# Varying an antibody Fv against ApaG

The surface this antibody covers on ApaG, a protein from Gammaproteobacteria, is a stretch of β-strands and neighbouring loops. It mixes small serines and glycines with hydrophobic side chains and scattered charges.

Target sequence: MSDYQIKVDIKTEYLPRQSEPRKQQYAFAYHIAIANQGSESAQLISRHWIIIDGNQARQEVKGQGVVGEQPLITPGETFRYSSGVILETEVGTMSGTYHMLSETGTPFDAPIPTFLLAIPNAVH

Starting Fv: VH: QITLKESGPTLVKPTQTLTLTCTVSGFSVTVYSVHWIRQPPGKALEWLGVIGAIGNTNYNAAFMSRLTITKDNSKNQVVLTMNNMDPVDTATYYCARLRYFPGDPSYWGQGTLVTVSS VL: DIQMTQSPSSLSASVGDRVTITCKASQDITLNLAWYQQKPGKAPKLLIYDASKRMTGVPDRFSGSGYGTDFTFTISSLQPEDIATYFCQQAHSIARTFGQGTKLEIK

Folding the sequences together gives this model.
Amino acid sequence: MSDYQIKVDIKTEYLPRQSEPRKQQYAFAYHIAIANQGSESAQLISRHWIIIDGNQARQEVKGQGVVGEQPLITPGETFRYSSGVILETEVGTMSGTYHMLSETGTPFDAPIPTFLLAIPNAVH
Amino acid sequence: QITLKESGPTLVKPTQTLTLTCTVSGFSVTVYSVHWIRQPPGKALEWLGVIGAIGNTNYNAAFMSRLTITKDNSKNQVVLTMNNMDPVDTATYYCARLRYFPGDPSYWGQGTLVTVSS
Amino acid sequence: DIQMTQSPSSLSASVGDRVTITCKASQDITLNLAWYQQKPGKAPKLLIYDASKRMTGVPDRFSGSGYGTDFTFTISSLQPEDIATYFCQQAHSIARTFGQGTKLEIK
Repeated sequence: MSDYQIKVDIKTEYLPRQSEPRKQQYAFAYHIAIANQGSESAQLISRHWIIIDGNQARQEVKGQGVVGEQPLITPGETFRYSSGVILETEVGTMSGTYHMLSETGTPFDAPIPTFLLAIPNAVH
Repeated sequence: QITLKESGPTLVKPTQTLTLTCTVSGFSVTVYSVHWIRQPPGKALEWLGVIGAIGNTNYNAAFMSRLTITKDNSKNQVVLTMNNMDPVDTATYYCARLRYFPGDPSYWGQGTLVTVSS
Repeated sequence: DIQMTQSPSSLSASVGDRVTITCKASQDITLNLAWYQQKPGKAPKLLIYDASKRMTGVPDRFSGSGYGTDFTFTISSLQPEDIATYFCQQAHSIARTFGQGTKLEIK
């Protein structure tokens, strides 16, 4: 079993009450679960997001922590949080990286798998 | 059951150092961050700082020159030290675990009123 | 620091009235905003998290909305037990910040 095994699972939600389609503003929540399946504790230090909309416009977001936290995720534990994004299109994707630090001081990256953001019935 | 309880002196003289202890039960301070927040009488809440799972700290810039947050992992306690107290520092002091997971409440201590007076 | 500007600072309303309180953040905080209720002599109680999600046990007359920088808290029909001070709080950054509060009174 590797020392650094971070699994990232994502669930998304379109937010119609926070959206303004007339202004090309489509709001989504994303719900993240970060599971430590390795043998060492790891601290989330920062995040890097890549956001691609339906017009292929690219945005990047970098920041310290997530939701105001730099959680220490111990083996067998899962850290969960929610946040959001606004797209100018009805569909798009997000992907990225969490920059982690092991309990022994070794930095490593946890990839965030690409996930779809889409309004209901946008594409089959 | 998660509880946080503030303890320490309720009266401090100007220029003295305040030391408050937050005793935590129901979760480990080696896993969750603990925040210190104060509220002067009749005024807004004011965030002082936080200590994280590995002992990393972050402080409100307005207080960082006289504020230290430490913890004792074996006792599950978090300690606020604030130097050079002034009457304007009179407030109710809270320790808190703020919401981590969707649907979790925030957990606050009952608070302790600290009066700074000659 | 992310500044939270809350308005109004005080509000007087009758039982049954719709009450609206706003918060504005100095920068984009996405949906990471909370609303608290504080009664005299008590610690704050979390009512709304992630801008719009009601905590378990919070009556459905309490609601929140908004995204980014502009947020609204609503009590759809004011009840006598809703007398309190209400605060917004951003949870986007490590350094938390609070709105200055809205003191709600019954006419």

Binder residues are marked HC (heavy chain) or LC (light chain), and unmarked residues belong to ApaG. Numbering is sequential along each chain, with no antibody scheme applied. All structures and outcomes here are computed predictions that no measurement has verified. Each step mutates the best design so far, called the template, and is compared with it.

## Step 1: LC D50→Y

Problem: LC D50, in CDR-L2, only grazes S82. What happens with a large aromatic here?

Solution: The variant ranks worse. It has no reliable pose, so the cause is unclear.

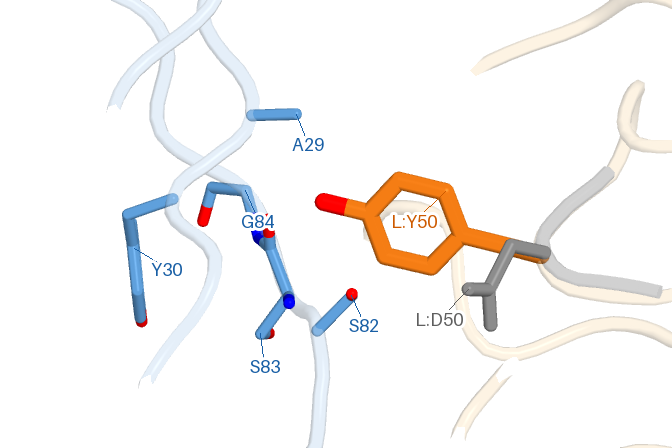
LC D50→Y laid onto the template's pose near S82 and S83, with the old side chain gray, the new one orange and target residues blue. Only one of the repeated predictions is pictured each time, with dashes for its possible hydrogen bonds; only those that persist from model to model count as bonds in the text.

## Step 2: LC L31→S + LC R96→F

Problem: LC L31 in CDR-L1 rests against A29, S83 and G84. LC R96 in CDR-L3 hydrogen-bonds to the G68 backbone and forms a salt bridge with E69. How do serine and phenylalanine compare?

Solution: The pair scores below the template, with no dependable pose. Serine offers less packing surface and phenylalanine cannot form a salt bridge, so either could be responsible.

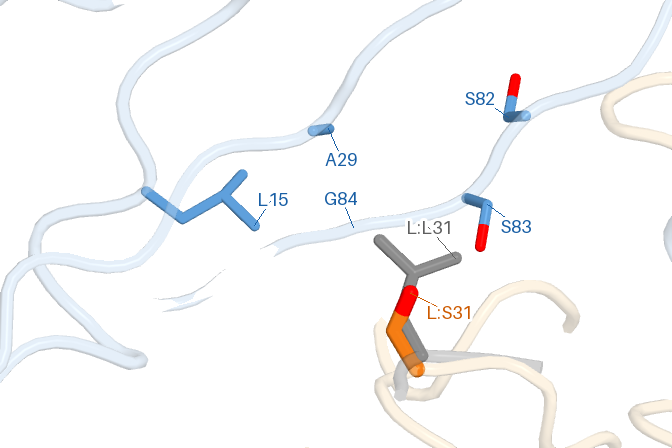
LC L31→S on the template's pose, beside A29, S83 and G84.

## Step 3: LC N32→H

Problem: LC N32 in CDR-L1 hydrogen-bonds to S83 and the S82 backbone. What does histidine do here?

Solution: The modelled interface improves, and this becomes the template. Histidine keeps the S82 bond and lies against V67 and S83, although LC L31 leaves A29 and a few other contacts change. The ring probably helps by adding packing while remaining able to hydrogen-bond.

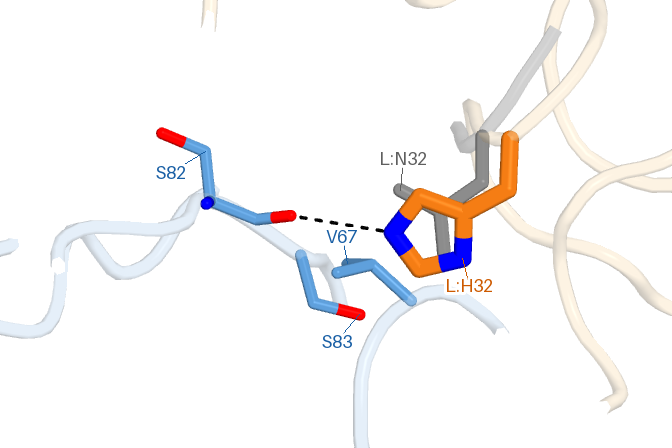
LC N32→H with V67, S82 and S83.

## Step 4: LC A91→Y

Problem: LC A91 in CDR-L3 meets G68 through a backbone-to-backbone hydrogen bond. Does swapping its methyl group for a tyrosine side chain matter?

Solution: The mutation is predicted to stabilize the complex and is kept. The bond survives, though neighbouring LC H92 loses its own to G68. Tyrosine now reaches V67, and covering that hydrophobic side chain is the likely benefit.

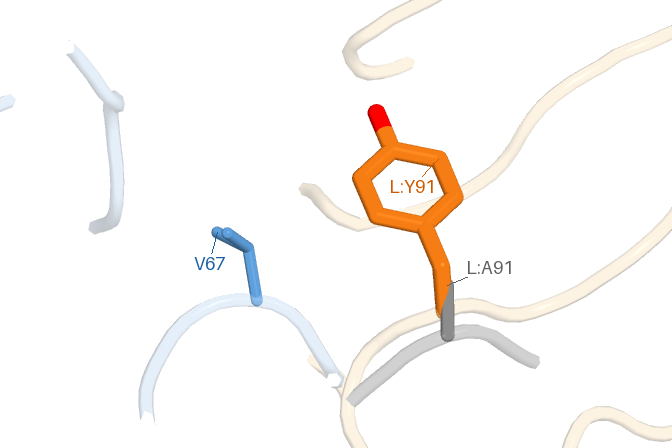
LC A91→Y next to V67.

## Step 5: HC N56→D

Problem: In this template, HC N56 in CDR-H2 hydrogen-bonds to Q43 and Q70. How does the similarly shaped aspartate fare?

Solution: It ranks far worse, and no trustworthy pose emerges. Aspartate adds a negative charge and lacks the amide's hydrogen-bond donor, which may make it a poorer partner for these glutamines.

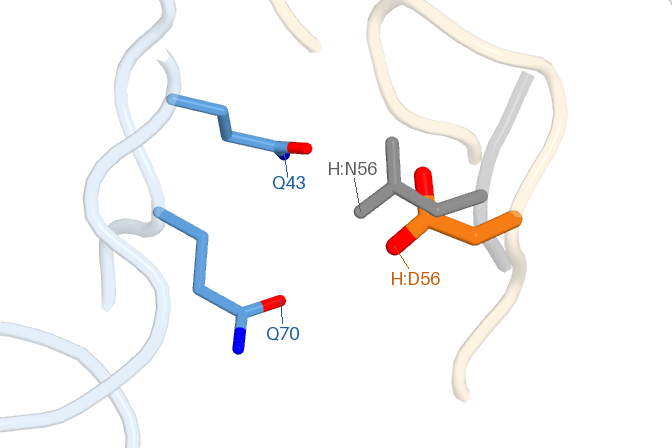
HC N56→D on the template's pose, with Q43 and Q70.

## Step 6: HC S33→H + HC I54→W

Problem: HC S33 in CDR-H1 brushes E69, while HC I54 in CDR-H2 sits against Q43. What if both become rings?

Solution: The variant scores far below the template and cannot be placed with confidence. Crowding is plausible, but the two mutations cannot be judged separately.

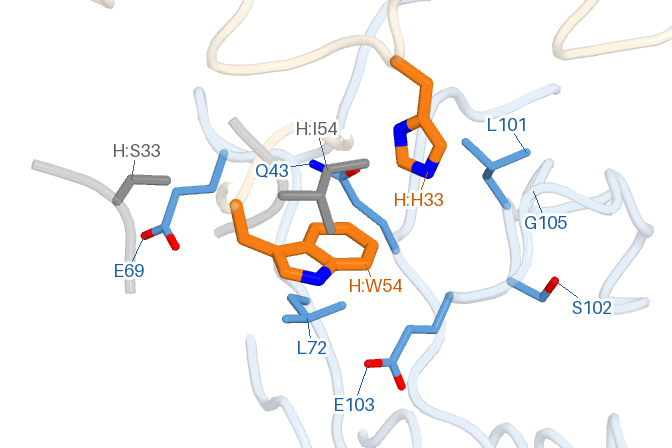
HC S33→H + HC I54→W among Q43, E69 and L72.

## Step 7: LC D50→Y

Problem: LC D50 still makes only glancing contact with S82. How does tyrosine behave now that LC H32 and LC Y91 are present?

Solution: The modelled interface deteriorates sharply. The binder shifts, and the tyrosine finds no lasting partner. Both attempts suggest that this position accommodates the ring poorly or benefits from aspartate.

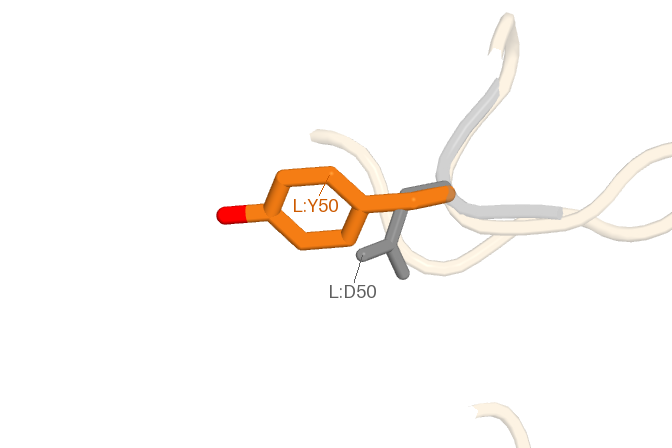
LC D50→Y, with the old binder laid onto the new pose and no target residue close enough to draw.

## Step 8: HC F101→Q

Problem: HC F101 in CDR-H3 leans on F79. What comes of trading its ring for a flexible amide?

Solution: The mutation is expected to enhance affinity and joins the template. Glutamine still contacts F79, and it also lies along R80 and hydrogen-bonds to its backbone. Pairing with that strand without giving up packing probably explains the gain.

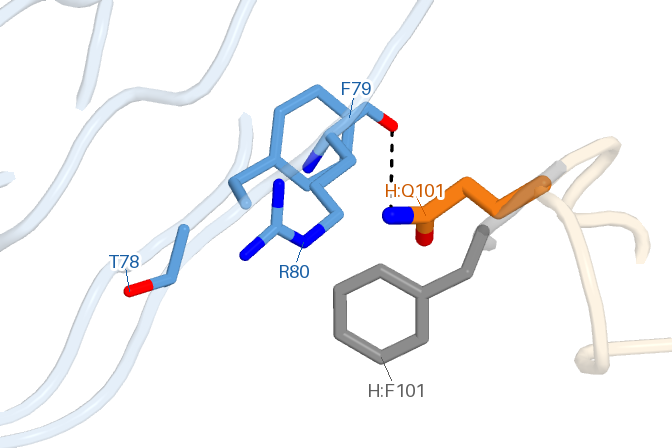
HC F101→Q alongside T78, F79 and R80.

## Step 9: LC L31→S + LC H32→G

Problem: LC L31 contacts S83, while LC H32 packs against V67 and S83 and hydrogen-bonds to S83 and the S82 backbone. What follows from shrinking both?

Solution: The pair is predicted to destabilize the complex greatly, and its pose is uncertain. Glycine removes the histidine side chain and serine trims the leucine, so together they likely weaken CDR-L1's hold on the strand.

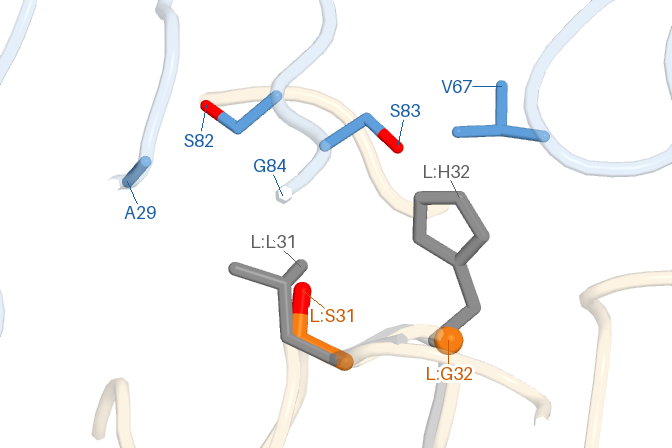
LC L31→S + LC H32→G on the template's pose, near V67, S82 and S83.

## Step 10: HC I54→F + LC S93→R

Problem: HC I54 rests on Q43, and LC S93 in CDR-L3 skims G68. What do phenylalanine and arginine change?

Solution: The design ranks far worse. In a shifted pose, phenylalanine hardly reaches Q43 and arginine has no stable contact. The salt bridge from LC R96 to E69 disappears, as does LC H32's packing against S83. One or both larger residues may displace the binder.

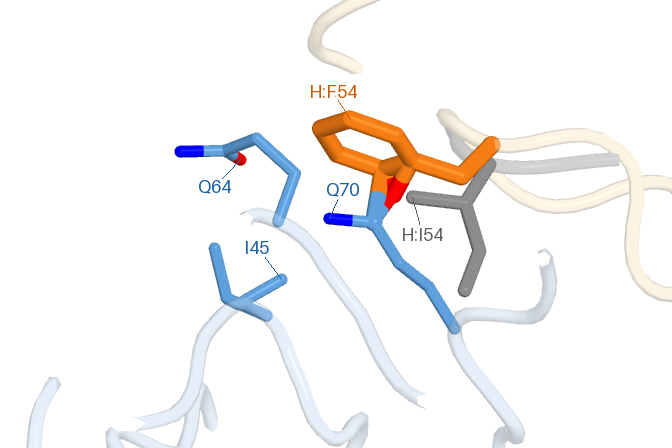
HC I54→F, with the old binder laid onto the new pose, near I45, Q64 and Q70.

## Step 11: HC Q101→Y

Problem: HC Q101 touches F79 and R80 and bonds to the R80 backbone. How does tyrosine, both aromatic and polar, compare?

Solution: It scores below the template. Tyrosine merely grazes R80, and E69 switches its salt bridge from LC R96 to HC R99. The rigid ring apparently cannot place its hydroxyl where glutamine's amide meets the backbone.

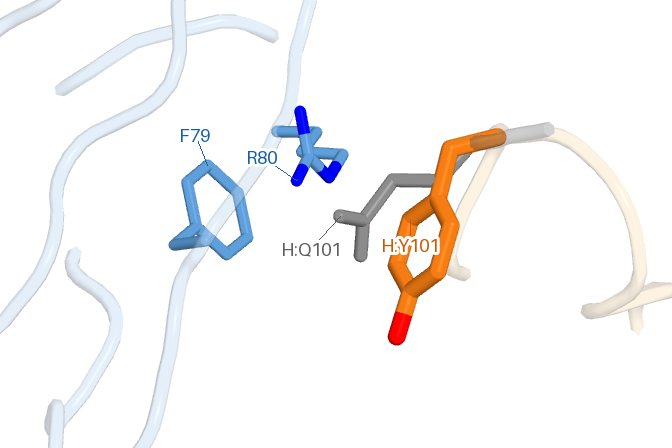
HC Q101→Y beside F79 and R80.

## Step 12: HC V31→R + HC L98→F

Problem: HC V31 in CDR-H1 lightly touches L72, and HC L98 in CDR-H3 just reaches E69. What is the effect of arginine and phenylalanine?

Solution: The variant ranks better, and both mutations are carried forward. Arginine lies against T74 and forms a salt bridge with E77, while phenylalanine makes no consistent target contact. HC I54 also picks up L72. The charge pair is a plausible cause, but neither mutation is tested alone.

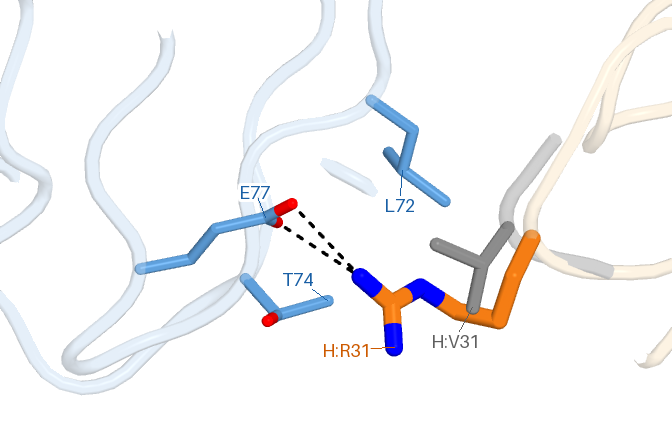
HC V31→R with L72, T74 and E77.

## Step 13: LC L31→T

Problem: LC L31 now sits against S82 and S83. How does a shorter, polar threonine suit these serines?

Solution: It is expected to reduce affinity. Threonine scarcely touches either serine, although LC T30 gains a hydrogen bond to S83. Leucine's reach seems to matter more than matching polarity.

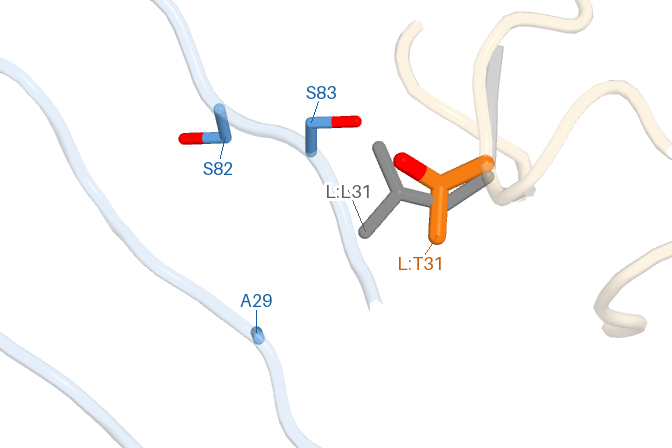
LC L31→T near A29, S82 and S83.

## Step 14: LC Y91→F

Problem: LC Y91 covers V67 and shares a backbone hydrogen bond with G68. What happens without its hydroxyl?

Solution: The ranking is essentially unchanged, and the template retains tyrosine. Phenylalanine makes the same contacts, suggesting that the hydroxyl contributes little.

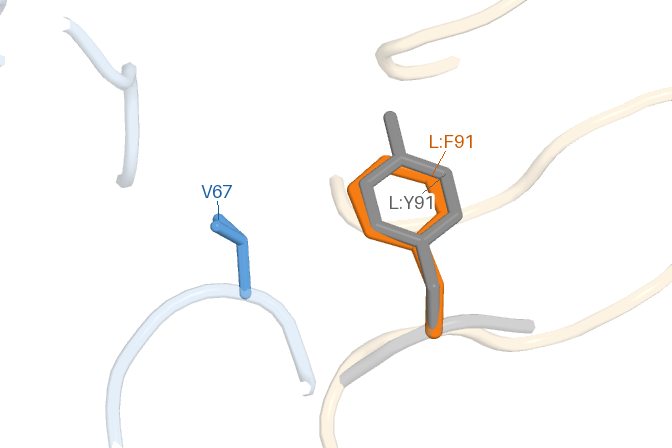
LC Y91→F beside V67.

## Step 15: LC Y91→L

Problem: LC Y91 meets V67 with its ring and G68 with its backbone. How does leucine, hydrophobic but not aromatic, perform?

Solution: It scores far below the template. The backbone bond persists, but the V67 packing is gone, and HC A53 and HC I54 both lose L72. An aromatic ring probably supplies a reach and shape that leucine lacks.

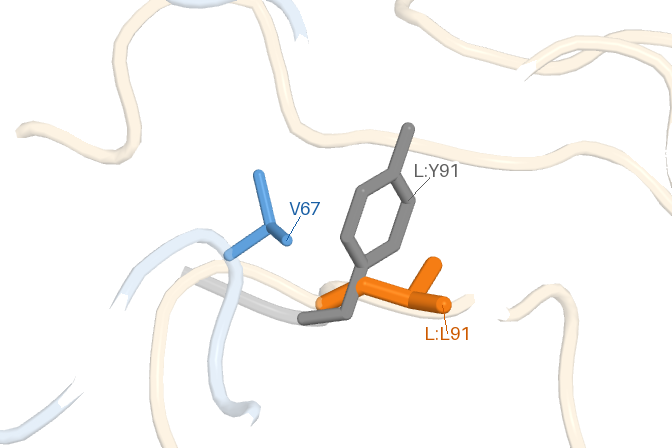
LC Y91→L with V67.

## Step 16: HC R31→W + LC S93→L

Problem: HC R31 contacts T74 and pairs with E77, while LC S93 brushes G68. What if both turn hydrophobic?

Solution: The modelled interface deteriorates. Tryptophan only skims L72 and T74, and leucine stays marginal at G68, though HC H35 gains a hydrogen bond to E69. Losing the E77 salt bridge is a likely cost, but leucine may contribute too.

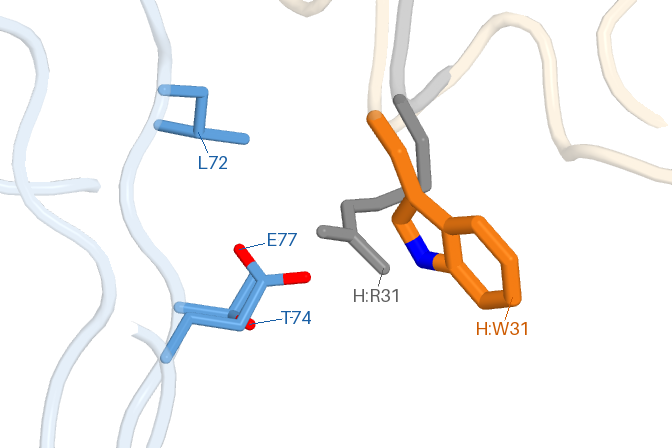
HC R31→W near L72, T74 and E77.

## The resulting design

The best design is the template from step 12, which carries HC V31→R + HC L98→F + HC F101→Q + LC N32→H + LC A91→Y. It ranks far better than the start, and its interface is predicted with confidence.

Final Fv: VH: QITLKESGPTLVKPTQTLTLTCTVSGFSVTRYSVHWIRQPPGKALEWLGVIGAIGNTNYNAAFMSRLTITKDNSKNQVVLTMNNMDPVDTATYYCARFRYQPGDPSYWGQGTLVTVSS VL: DIQMTQSPSSLSASVGDRVTITCKASQDITLHLAWYQQKPGKAPKLLIYDASKRMTGVPDRFSGSGYGTDFTFTISSLQPEDIATYFCQQYHSIARTFGQGTKLEIK

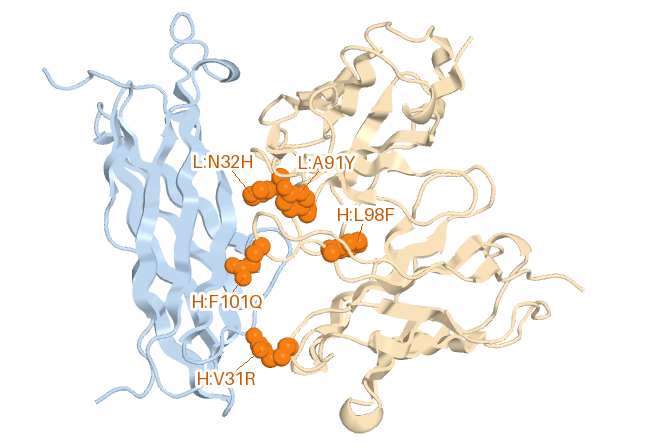
The whole final complex, with ApaG pale blue, the binder pale orange and side chains that differ from the start as orange spheres.

## What ApaG wants from a binder

On the light chain, the predictions favor rings around V67: tyrosine or phenylalanine at LC 91, and at LC 32 a histidine that also hydrogen-bonds to S82 and S83. Leucine at LC 31 packs along those serines. LC R96 pairs with E69, and framework residue LC Y67 bonds to the G84 and V85 backbone, though neither is tested in isolation.

On the heavy chain, they favor glutamine at HC 101, whose amide reaches the R80 backbone, flanked by HC Y100 and HC P102 packing on F79 and R80. Arginine at HC 31, facing E77, is favored in combination with HC F98.

The models argue against tyrosine at LC 50, aspartate at HC 56, leucine at LC 91, aromatics at HC 101 and shorter polar residues at LC 31. Aromatics at HC 54 and larger residues at LC 93 also look unpromising, though that evidence comes only from paired mutations.